# Redesigning a strand-and-helix minibinder against a ChsH2 OB-fold domain

The target is the C-terminal OB-fold domain-containing protein ChsH2 from Betaproteobacteria, and the sequence here may be just one domain of it.

Target sequence: MYVAPYPLWSPEPDAGLLASRAADTGELIFPAFPDASPLAARHAPVALPSIGEVYSFTVIHPTAKSGLAPYALGYVDLPGPVRIFGRLQGKARPAIGERYRAVPDEQFGYVFEAVEGASA

The binder is a 72-residue minibinder.

Starting design: GILERIRNILRPRANGKITAVVIIRKKKTGMYLEHNFAGVTLEEMLSTLRRYMRAAGLEDDDPDLEPIVRVQ

Here is the predicted structure of the unmutated complex.
């Protein structure tokens, strides 16, 4: 079970993954700094839009003996811009440029689900 | 390690941006990662491969790893 040392999600009604925006440059950093971090003083938290496009991906094929199915990891580019690493699910195989939505996940904190019925 | 081997395979083909499939396979067990890139520089690809390897628990200097690279 993955437990992040900081909140991953905005508590707002339209929750999104949290990033820190640098006060001086406007650059977004994911995940957001915890309030206790010395870096937080020069940054503001920002809830990110949840839908982005796959930048790259890998399909991991465990040893057949493990009994585990293949699974996908990738980088998704969210508006901001910010590039976020995560698990890709909802389709048998992802494709570069496809749209995925960040959703909360008890095991991983978040995953990216394929956007149903949408095309680029 | 394996990332330098992949760099050496791709360097002659890496004039600007690359579209490629890079497979990293453990020879003893047959476990493998199938990485997909479109329109990336060689340095972007290698940086991203390192992240995927870390996520899969693979060490760059593991002698059991072999690359298979297909440039489009």
């Amino acid at each position: 079970m993955y437990v992040a040392p900081y909140p991953l999600w905005s508590p707002e009604p339209d929750a999104g993954l949290l990033a820190s925006r640098a006060a001086d440059t406007g650059e977004l950093i994911f995940p957001a700094f915890p309030d206790a971090s010395p870096l937080a003083a020069r940054h503001a938290p920002v809830a990110l839009p949840s839908i982005g496009e796959v930048y790259s991906f890998t399909v991991i094929h465990p040893t057949a003996k493990s009994g585990l199915a293949p699974y996908a990891l990738g980088y998704v580019d969210l508006p901001g811009p910010v590039r976020i690493f995560g698990r890709l699910q909802g389709k048998a195989r992802p494709a570069i440029g496809e749209r995925y939505r960040a959703v909360p996940d008890e095991q991983f904190g978040y995953v990216f689900e394929a956007v149903e019925g949408a095309s680029a | 390690g394996i990332l330098e081997r992949i760099r050496n395979i791709l360097r002659p083909r890496a004039n600007g941006k690359i579209t490629a499939v890079v497979i990293i396979r453990k020879k003893k067990t047959g476990m493998y990662l199938e990485h997909n890139f479109a329109g990336v520089t060689l340095e972007e690809m290698l940086s991203t491969l390192r992240r995927y390897m870390r996520a899969a628990g693979l060490e760059d200097d593991d002698p059991d790893l072999e690359p298979i690279v297909r440039v489009q």

The starting design sits on the target with two elements. Its second strand, M31 to V40, runs along target residues Y55 to H61, and the backbones of Y32, E34 and N36 hydrogen-bond with those of H61, V59 and F57. Side chains add to this: Y32 bonds to H61, H35 bonds to T58, E34 forms a salt bridge with R93, and M31, L33, F37, A38 and V40 make smaller contacts. The second helix lies over Y75 and F85 through T48, R51, Y52 and A55. Y52 reaches furthest, touching F57, T58, G74, Y75 and F85 and hydrogen-bonding to S56 and to the backbone of F57. In the loop before the strand, T29 bonds to T63.

All structures and binding outcomes here are computed, not measured, and any of them could be mistaken. Each design below is compared with the best one so far, called the reference.

## 1. N36M and A55W

Status of N36M with A55W: predicted affinity is diminished versus the reference, which stays the starting design. N36 lies mid-strand against F57, and M36 keeps the backbone pairing while adding contact with I96. On the helix, A55 touches F85, and W55 also reaches L73. Contacts are gained and none is lost, so they don't explain the drop.

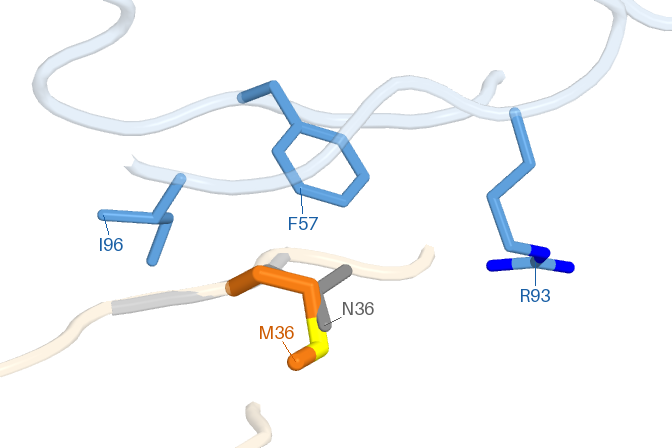
Close-up of N36M, with the old side chain in gray, the new one in orange, and target residues F57, R93 and I96 in blue. These views use one predicted model apiece and draw its polar contacts as dashes; some don't hold up in repeat predictions, and the text doesn't count them.

## 2. F37L and A55R

Under F37L with A55R, predicted binding to the target is much worse, and the reference stands. F37 rests on S56 near the end of the strand; L37 touches both S56 and Y55. R55 keeps F85 and reaches L73. The losses lie elsewhere: A38 leaves I96, and Y52 gives up its bond to the backbone of F57. The binder probably shifts slightly, but the pair can't be split to say which edit is responsible.

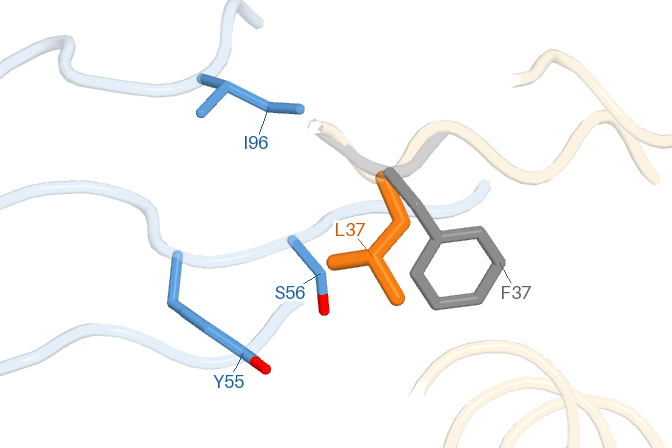
Close-up of F37L, with target residues Y55, S56 and I96.

## 3. M31F and Y32H

For M31F with Y32H, the model expects binding to fall, so the reference is kept. At the start of the strand, M31 sits on P62, and F31 covers I60 as well. Y32 pairs with H61 through its backbone and also bonds through its side chain; H32 keeps only the backbone pairing and some packing. T29 also loses its bond to T63. The lost polar contacts probably outweigh the extra ring contact.

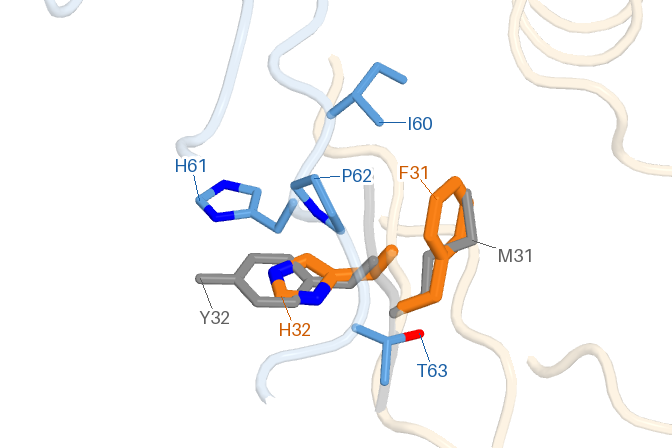
Close-up of M31F and Y32H, with target residues I60, H61, P62 and T63.

## 4. E44R and R51K

In the design with E44R and R51K, recognition of the target is predicted to be poorer, and the reference is unchanged. E44, at the start of the second helix, has only a marginal contact with Y55. R44 puts a positive charge close to the target's R83, and that repulsion is a likely cost. K51 touches Y75 and F85 just as R51 does, so its contacts show no obvious harm.

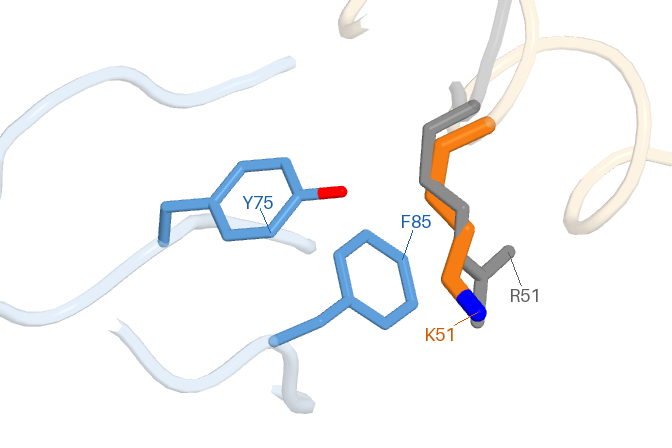
Close-up of R51K, with target residues Y75 and F85.

## 5. H35L and T48V

The interface after H35L with T48V is plausibly less stable, by the model's estimate, and the reference holds its place. H35 is mid-strand, hydrogen-bonded to T58. L35 still touches T58 but can't make that bond, which may be the main loss. V48, on the helix, rests on Y75 just as T48 does.

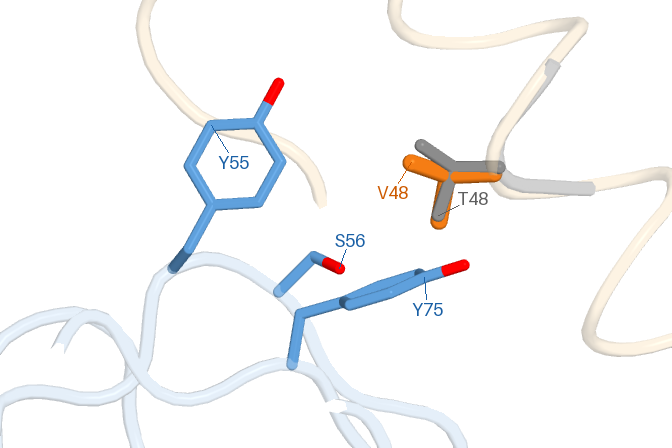
Close-up of T48V, with target residues Y55, S56 and Y75.

## 6. H35R and A38K

In comparison to the reference, the binder carrying H35R and A38K shows a large predicted loss of affinity, and it is not carried forward. H35 bonds to T58, and A38 is a small residue against I96. The model can't place either new side chain reliably, so there are no new contacts to read. One plausible reading is that two long, charged side chains are hard to fit along this strand.

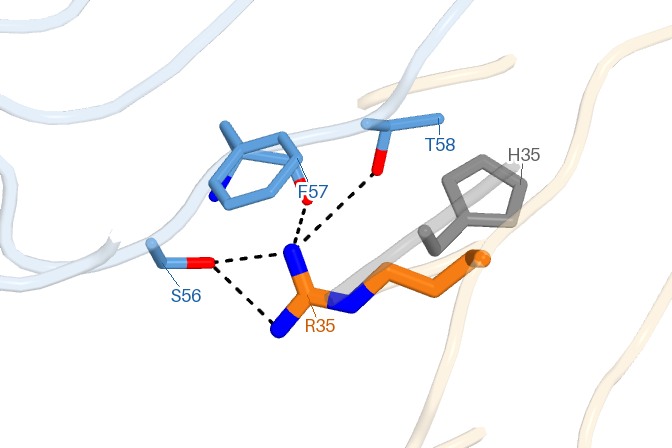
Close-up of H35R, with target residues S56, F57 and T58.

## 7. M31Y and H35K

Status of M31Y with H35K: predicted affinity is diminished, and the starting design remains the reference. Y31 covers I60 as well as P62. K35 trades the bond to T58 for one to the backbone of F57. Meanwhile N36 loses its backbone pairing with F57, and T29 loses its bond to T63. The new contacts seem to come at the price of regular strand pairing.

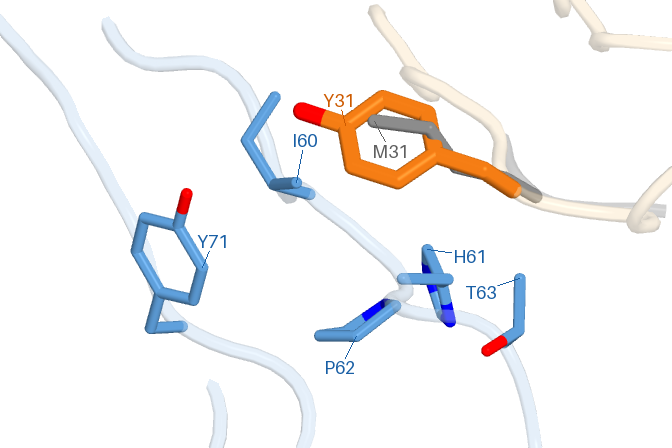
Close-up of M31Y, with target residues I60, H61, P62, T63 and Y71.

## 8. T48I and D60P

Under T48I with D60P, predicted binding to the target is better, and this design becomes the new reference. T48 touches only Y75 from the helix; I48 is larger and greasier and reaches Y55 too. Nearby, E44 now hydrogen-bonds to Y55 and forms a salt bridge with R83. Position 60 is in a loop away from the target before and after. I48 is the likelier contributor, though the edits were not tested apart.

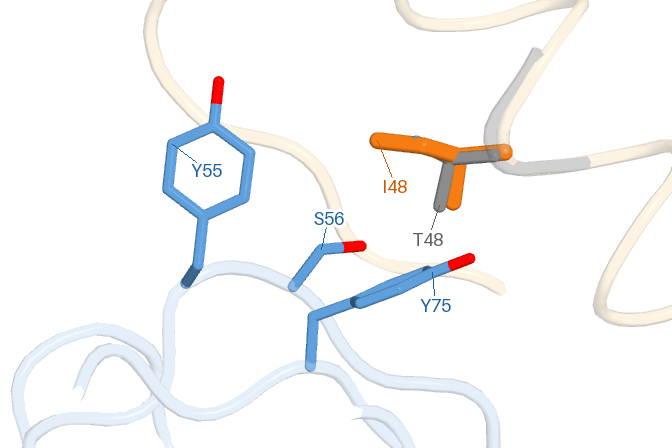
Close-up of T48I, with target residues Y55, S56 and Y75.

## 9. L33K and N36L

For L33K with N36L, the model expects binding to fall sharply, so the reference stays the design with I48 and P60. L33 sits on I60, and N36 pairs with F57. Neither replacement gets a dependable position in the model. A charged lysine is a poor substitute for leucine against a greasy isoleucine, which may be part of the problem.

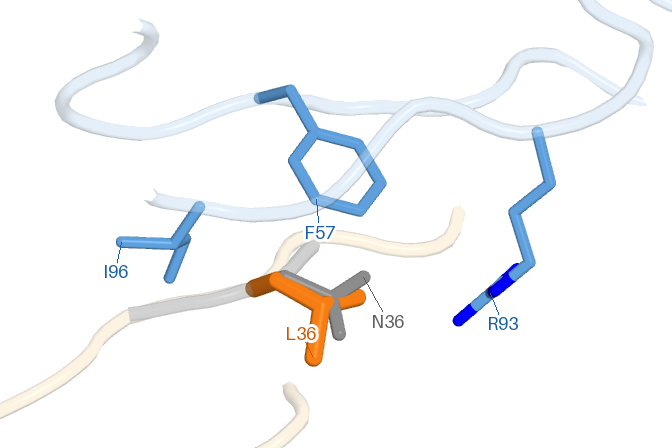
Close-up of N36L, with target residues F57, R93 and I96.

## 10. E34Q and V40L

In the design with E34Q and V40L, recognition of the target is predicted to be much poorer, and the reference stands. E34 pairs with V59 through its backbone and forms a salt bridge with R93. Q34 keeps the backbone bonds but, being uncharged, loses the salt bridge. L40 has only a slight contact with Y55, where V40 sat snugly. H35 also swaps T58 for the backbone of F57, and N36 loses its pairing. Which edit costs more is unclear.

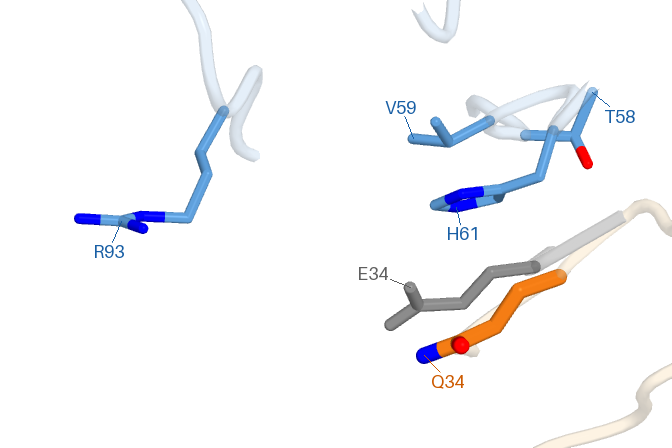
Close-up of E34Q, with target residues T58, V59, H61 and R93.

## 11. A38Y and Y52W

The interface after A38Y with Y52W is plausibly far less stable, the model suggests, and the reference is kept. A38 is the small residue on I96, and Y52 is the helix's most connected residue. The model gives no trustworthy placement for Y38 or W52, so the contacts can't say what fails. The added bulk at both positions may be difficult to accommodate.

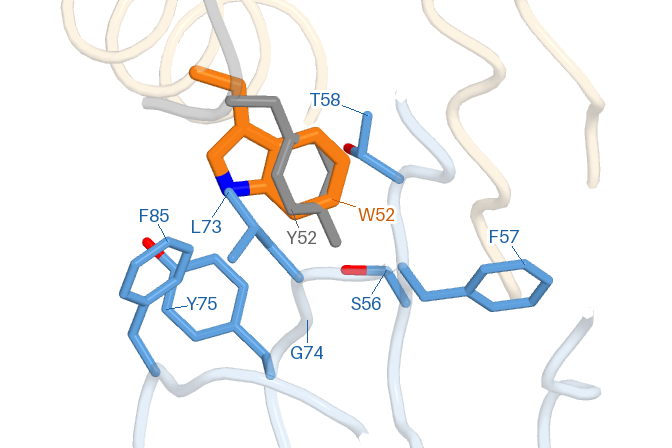
Close-up of Y52W, with target residues S56, F57, T58, L73, G74, Y75 and F85.

## 12. Y32F and Y52R

In comparison to the reference, the binder carrying Y32F and Y52R shows a large predicted loss of affinity, and it is dropped. F32 keeps its backbone pairing and packing with H61 but has no hydroxyl to bond with. R52 retains only F85, losing the bonds to S56 and F57 and the contacts with T58, G74 and Y75. The loss of so much around Y52 probably matters, though Y32F may add to it.

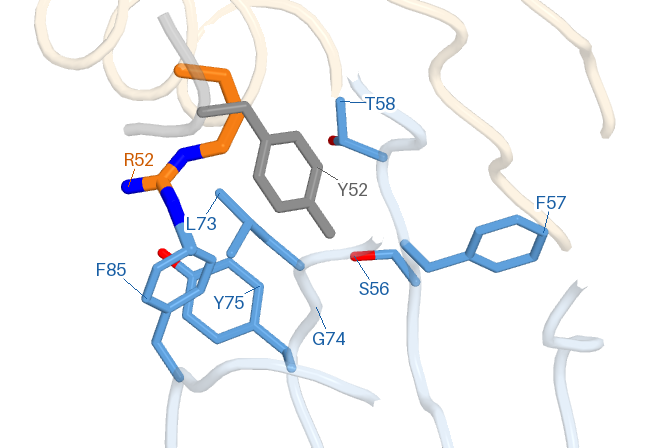
Close-up of Y52R, with target residues S56, F57, T58, L73, G74, Y75 and F85.

## 13. R51Y and Y52W

Status of R51Y with Y52W: predicted affinity is greatly diminished, and the reference is unchanged. W52 touches every residue Y52 did apart from S56, and L73 besides, but makes none of its hydrogen bonds. Y51 keeps F85 and loses Y75. Packing alone apparently doesn't make up for the missing polar contacts at position 52.

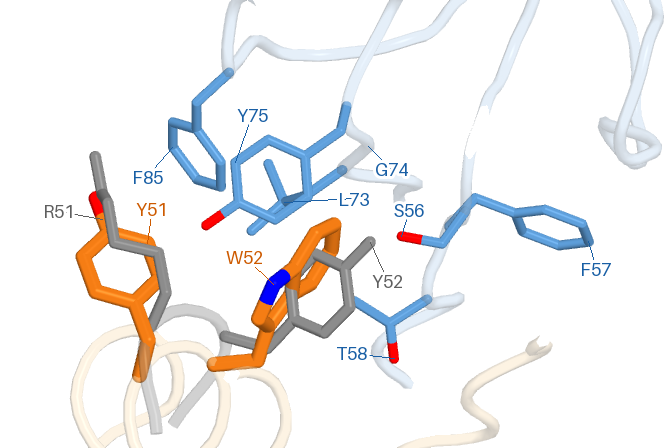
Close-up of Y52W and R51Y, with target residues S56, F57, T58, L73, G74, Y75 and F85.

## 14. F37K and E44D

Under F37K with E44D, predicted binding to the target is worse, and the reference remains. K37 leaves S56 for Y55 and bonds to its backbone. D44 has the same charge as E44 but a shorter side chain, and it loses both Y55 and the salt bridge with R83. On the strand, H35 lets go of T58 and N36 loses its pairing with F57. The shorter reach at 44 is one likely cost.

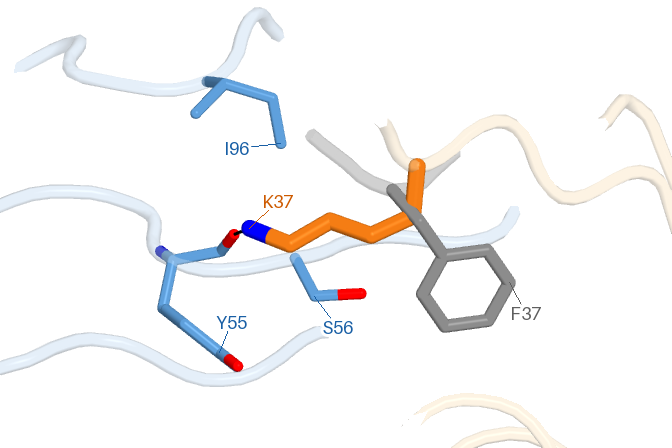
Close-up of F37K, with target residues Y55, S56 and I96.

## 15. V40A and E44S

For V40A with E44S, the model expects binding to fall, and the reference is retained. V40 and E44 both touch Y55, and E44 also holds R83. A40 and S44 are smaller and have no lasting contact with the target. H35 and N36 again lose their bonds to T58 and F57. Too little side chain at this end of the interface is a reasonable explanation.

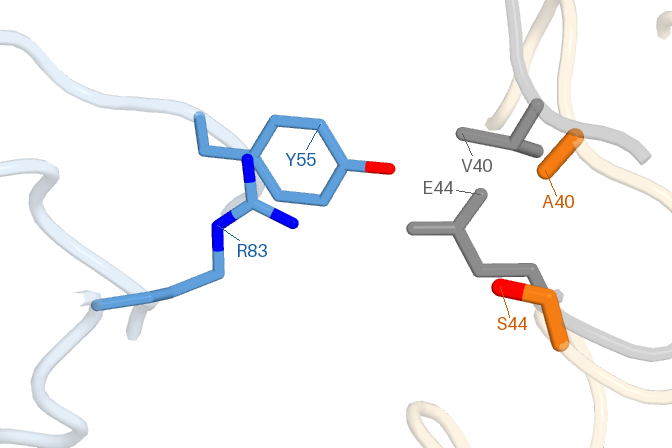
Close-up of E44S and V40A, with target residues Y55 and R83.

## 16. M31F and L33F

In the design with M31F and L33F, recognition of the target is predicted to be much poorer, so the reference stays. F31 spreads over I60, H61, P62 and T63, while F33 stays on I60 like L33 before it. The only loss is Y52's contact with Y75. The contacts don't account for so large a drop; strain from two bulky rings is possible but unproven.

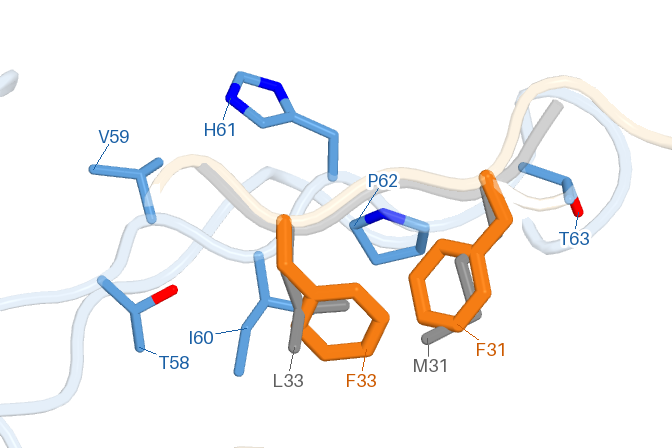
Close-up of M31F and L33F, with target residues T58, V59, I60, H61, P62 and T63.

## 17. N36S and E44Y

The interface after N36S with E44Y is plausibly less stable, according to the prediction, and the reference is unchanged. S36 keeps the pairing and packing with F57 and gains a backbone bond to S56. Y44 still touches Y55 and bonds to R83, but it has no negative charge, so the salt bridge is gone. That is the likelier cost.

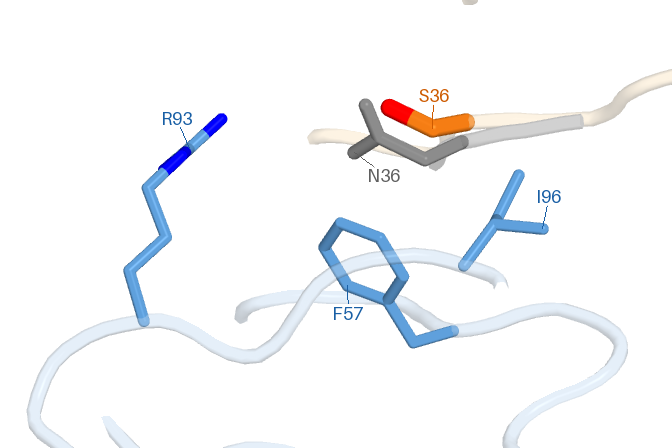
Close-up of N36S, with target residues F57, R93 and I96.

## 18. K17L and H35N

In comparison to the reference, the binder carrying K17L and H35N shows a predicted gain in affinity, and it becomes the new reference. N35 is smaller than H35 yet keeps the hydrogen bond to T58. Y52 also picks up contact with S56, while E34 loses a backbone bond to T58. Position 17 is in a loop that doesn't touch the target. The compact polar side chain at 35 may fit better here, but K17L could contribute indirectly.

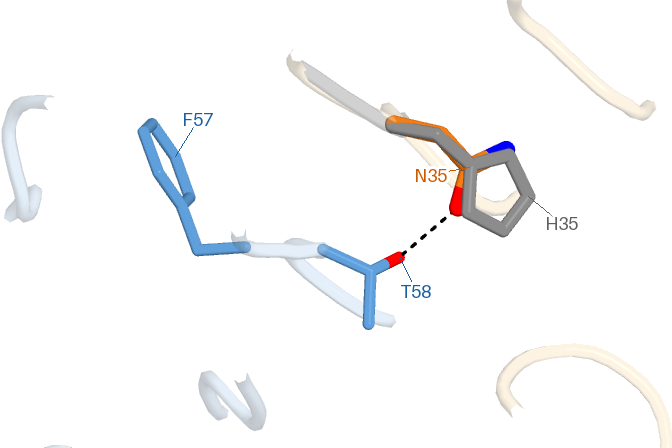
Close-up of H35N, with target residues F57 and T58.

## 19. E34L and N36Y

Status of E34L with N36Y: predicted affinity is retained, with no clear change, so the reference stays as it is. L34 loses the salt bridge with R93 but touches H61 and keeps its backbone pairing with V59. Y36 keeps its backbone bonds to S56 and F57 and its packing on F57. Any cost at one position may be offset at the other; the pair can't show it.

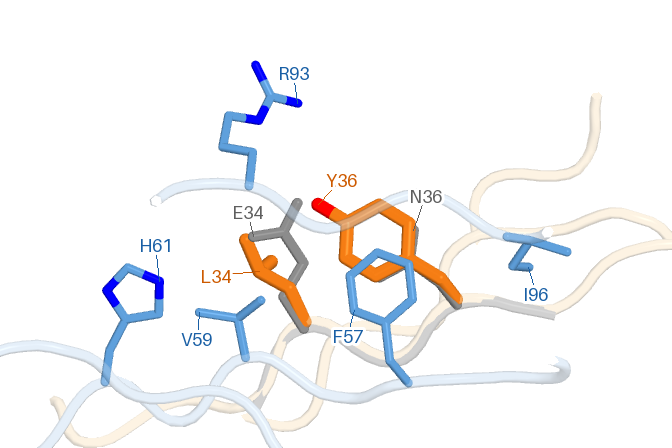
Close-up of N36Y and E34L, with target residues F57, V59, H61, R93 and I96.

## The best design and what this target wants

The best design overall is the one from trial 18, carrying K17L, H35N, T48I and D60P. Its predicted affinity is far better than that of the starting design.

Final design: GILERIRNILRPRANGLITAVVIIRKKKTGMYLENNFAGVTLEEMLSILRRYMRAAGLEPDDPDLEPIVRVQ

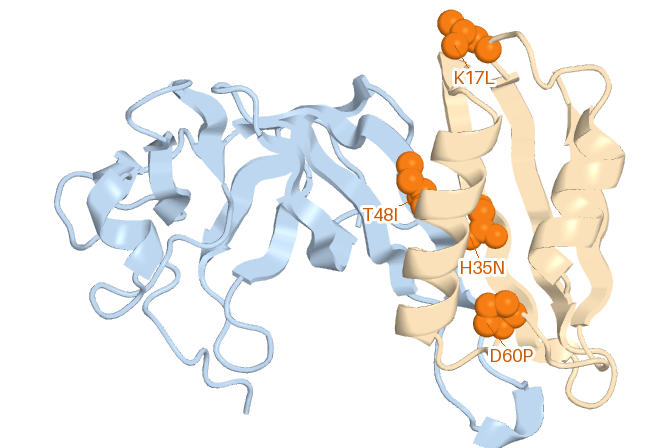
The whole final complex, with the target in pale blue, the binder in pale orange, and side chains that differ from the start as orange spheres.

The predictions favor a binder whose strand pairs with target residues F57, V59 and H61 while a helix covers Y55, Y75 and F85. Most edits came in pairs, so these lessons are tendencies.

On the helix, keep Y52: each design with W or R there is predicted to be far worse, and its mix of ring contact and hydrogen bonds is the likely reason. Position 44 wants glutamate, long and negative enough to meet both Y55 and R83; R, D, S and Y all come with losses. Position 48 seems to suit isoleucine, whose greasy side chain bridges Y55 and Y75.

On the strand, position 35 favors a compact side chain that can bond to T58. N does well, while L, K and R come with losses. Keep modest hydrophobic residues at M31, L33 and V40, and small A38 against I96. Larger rings at 31 gain contacts without predicted benefit, and Y32 is best left able to bond to H61. Position 34 is less settled: losing its charge accompanies a large drop with Q but no clear change with L. Position 36 seems to tolerate Y, at least beside L34.

Avoid giving up hydrogen bonds for bulk, placing positive charge near R83, or judging an edit by contact gained alone.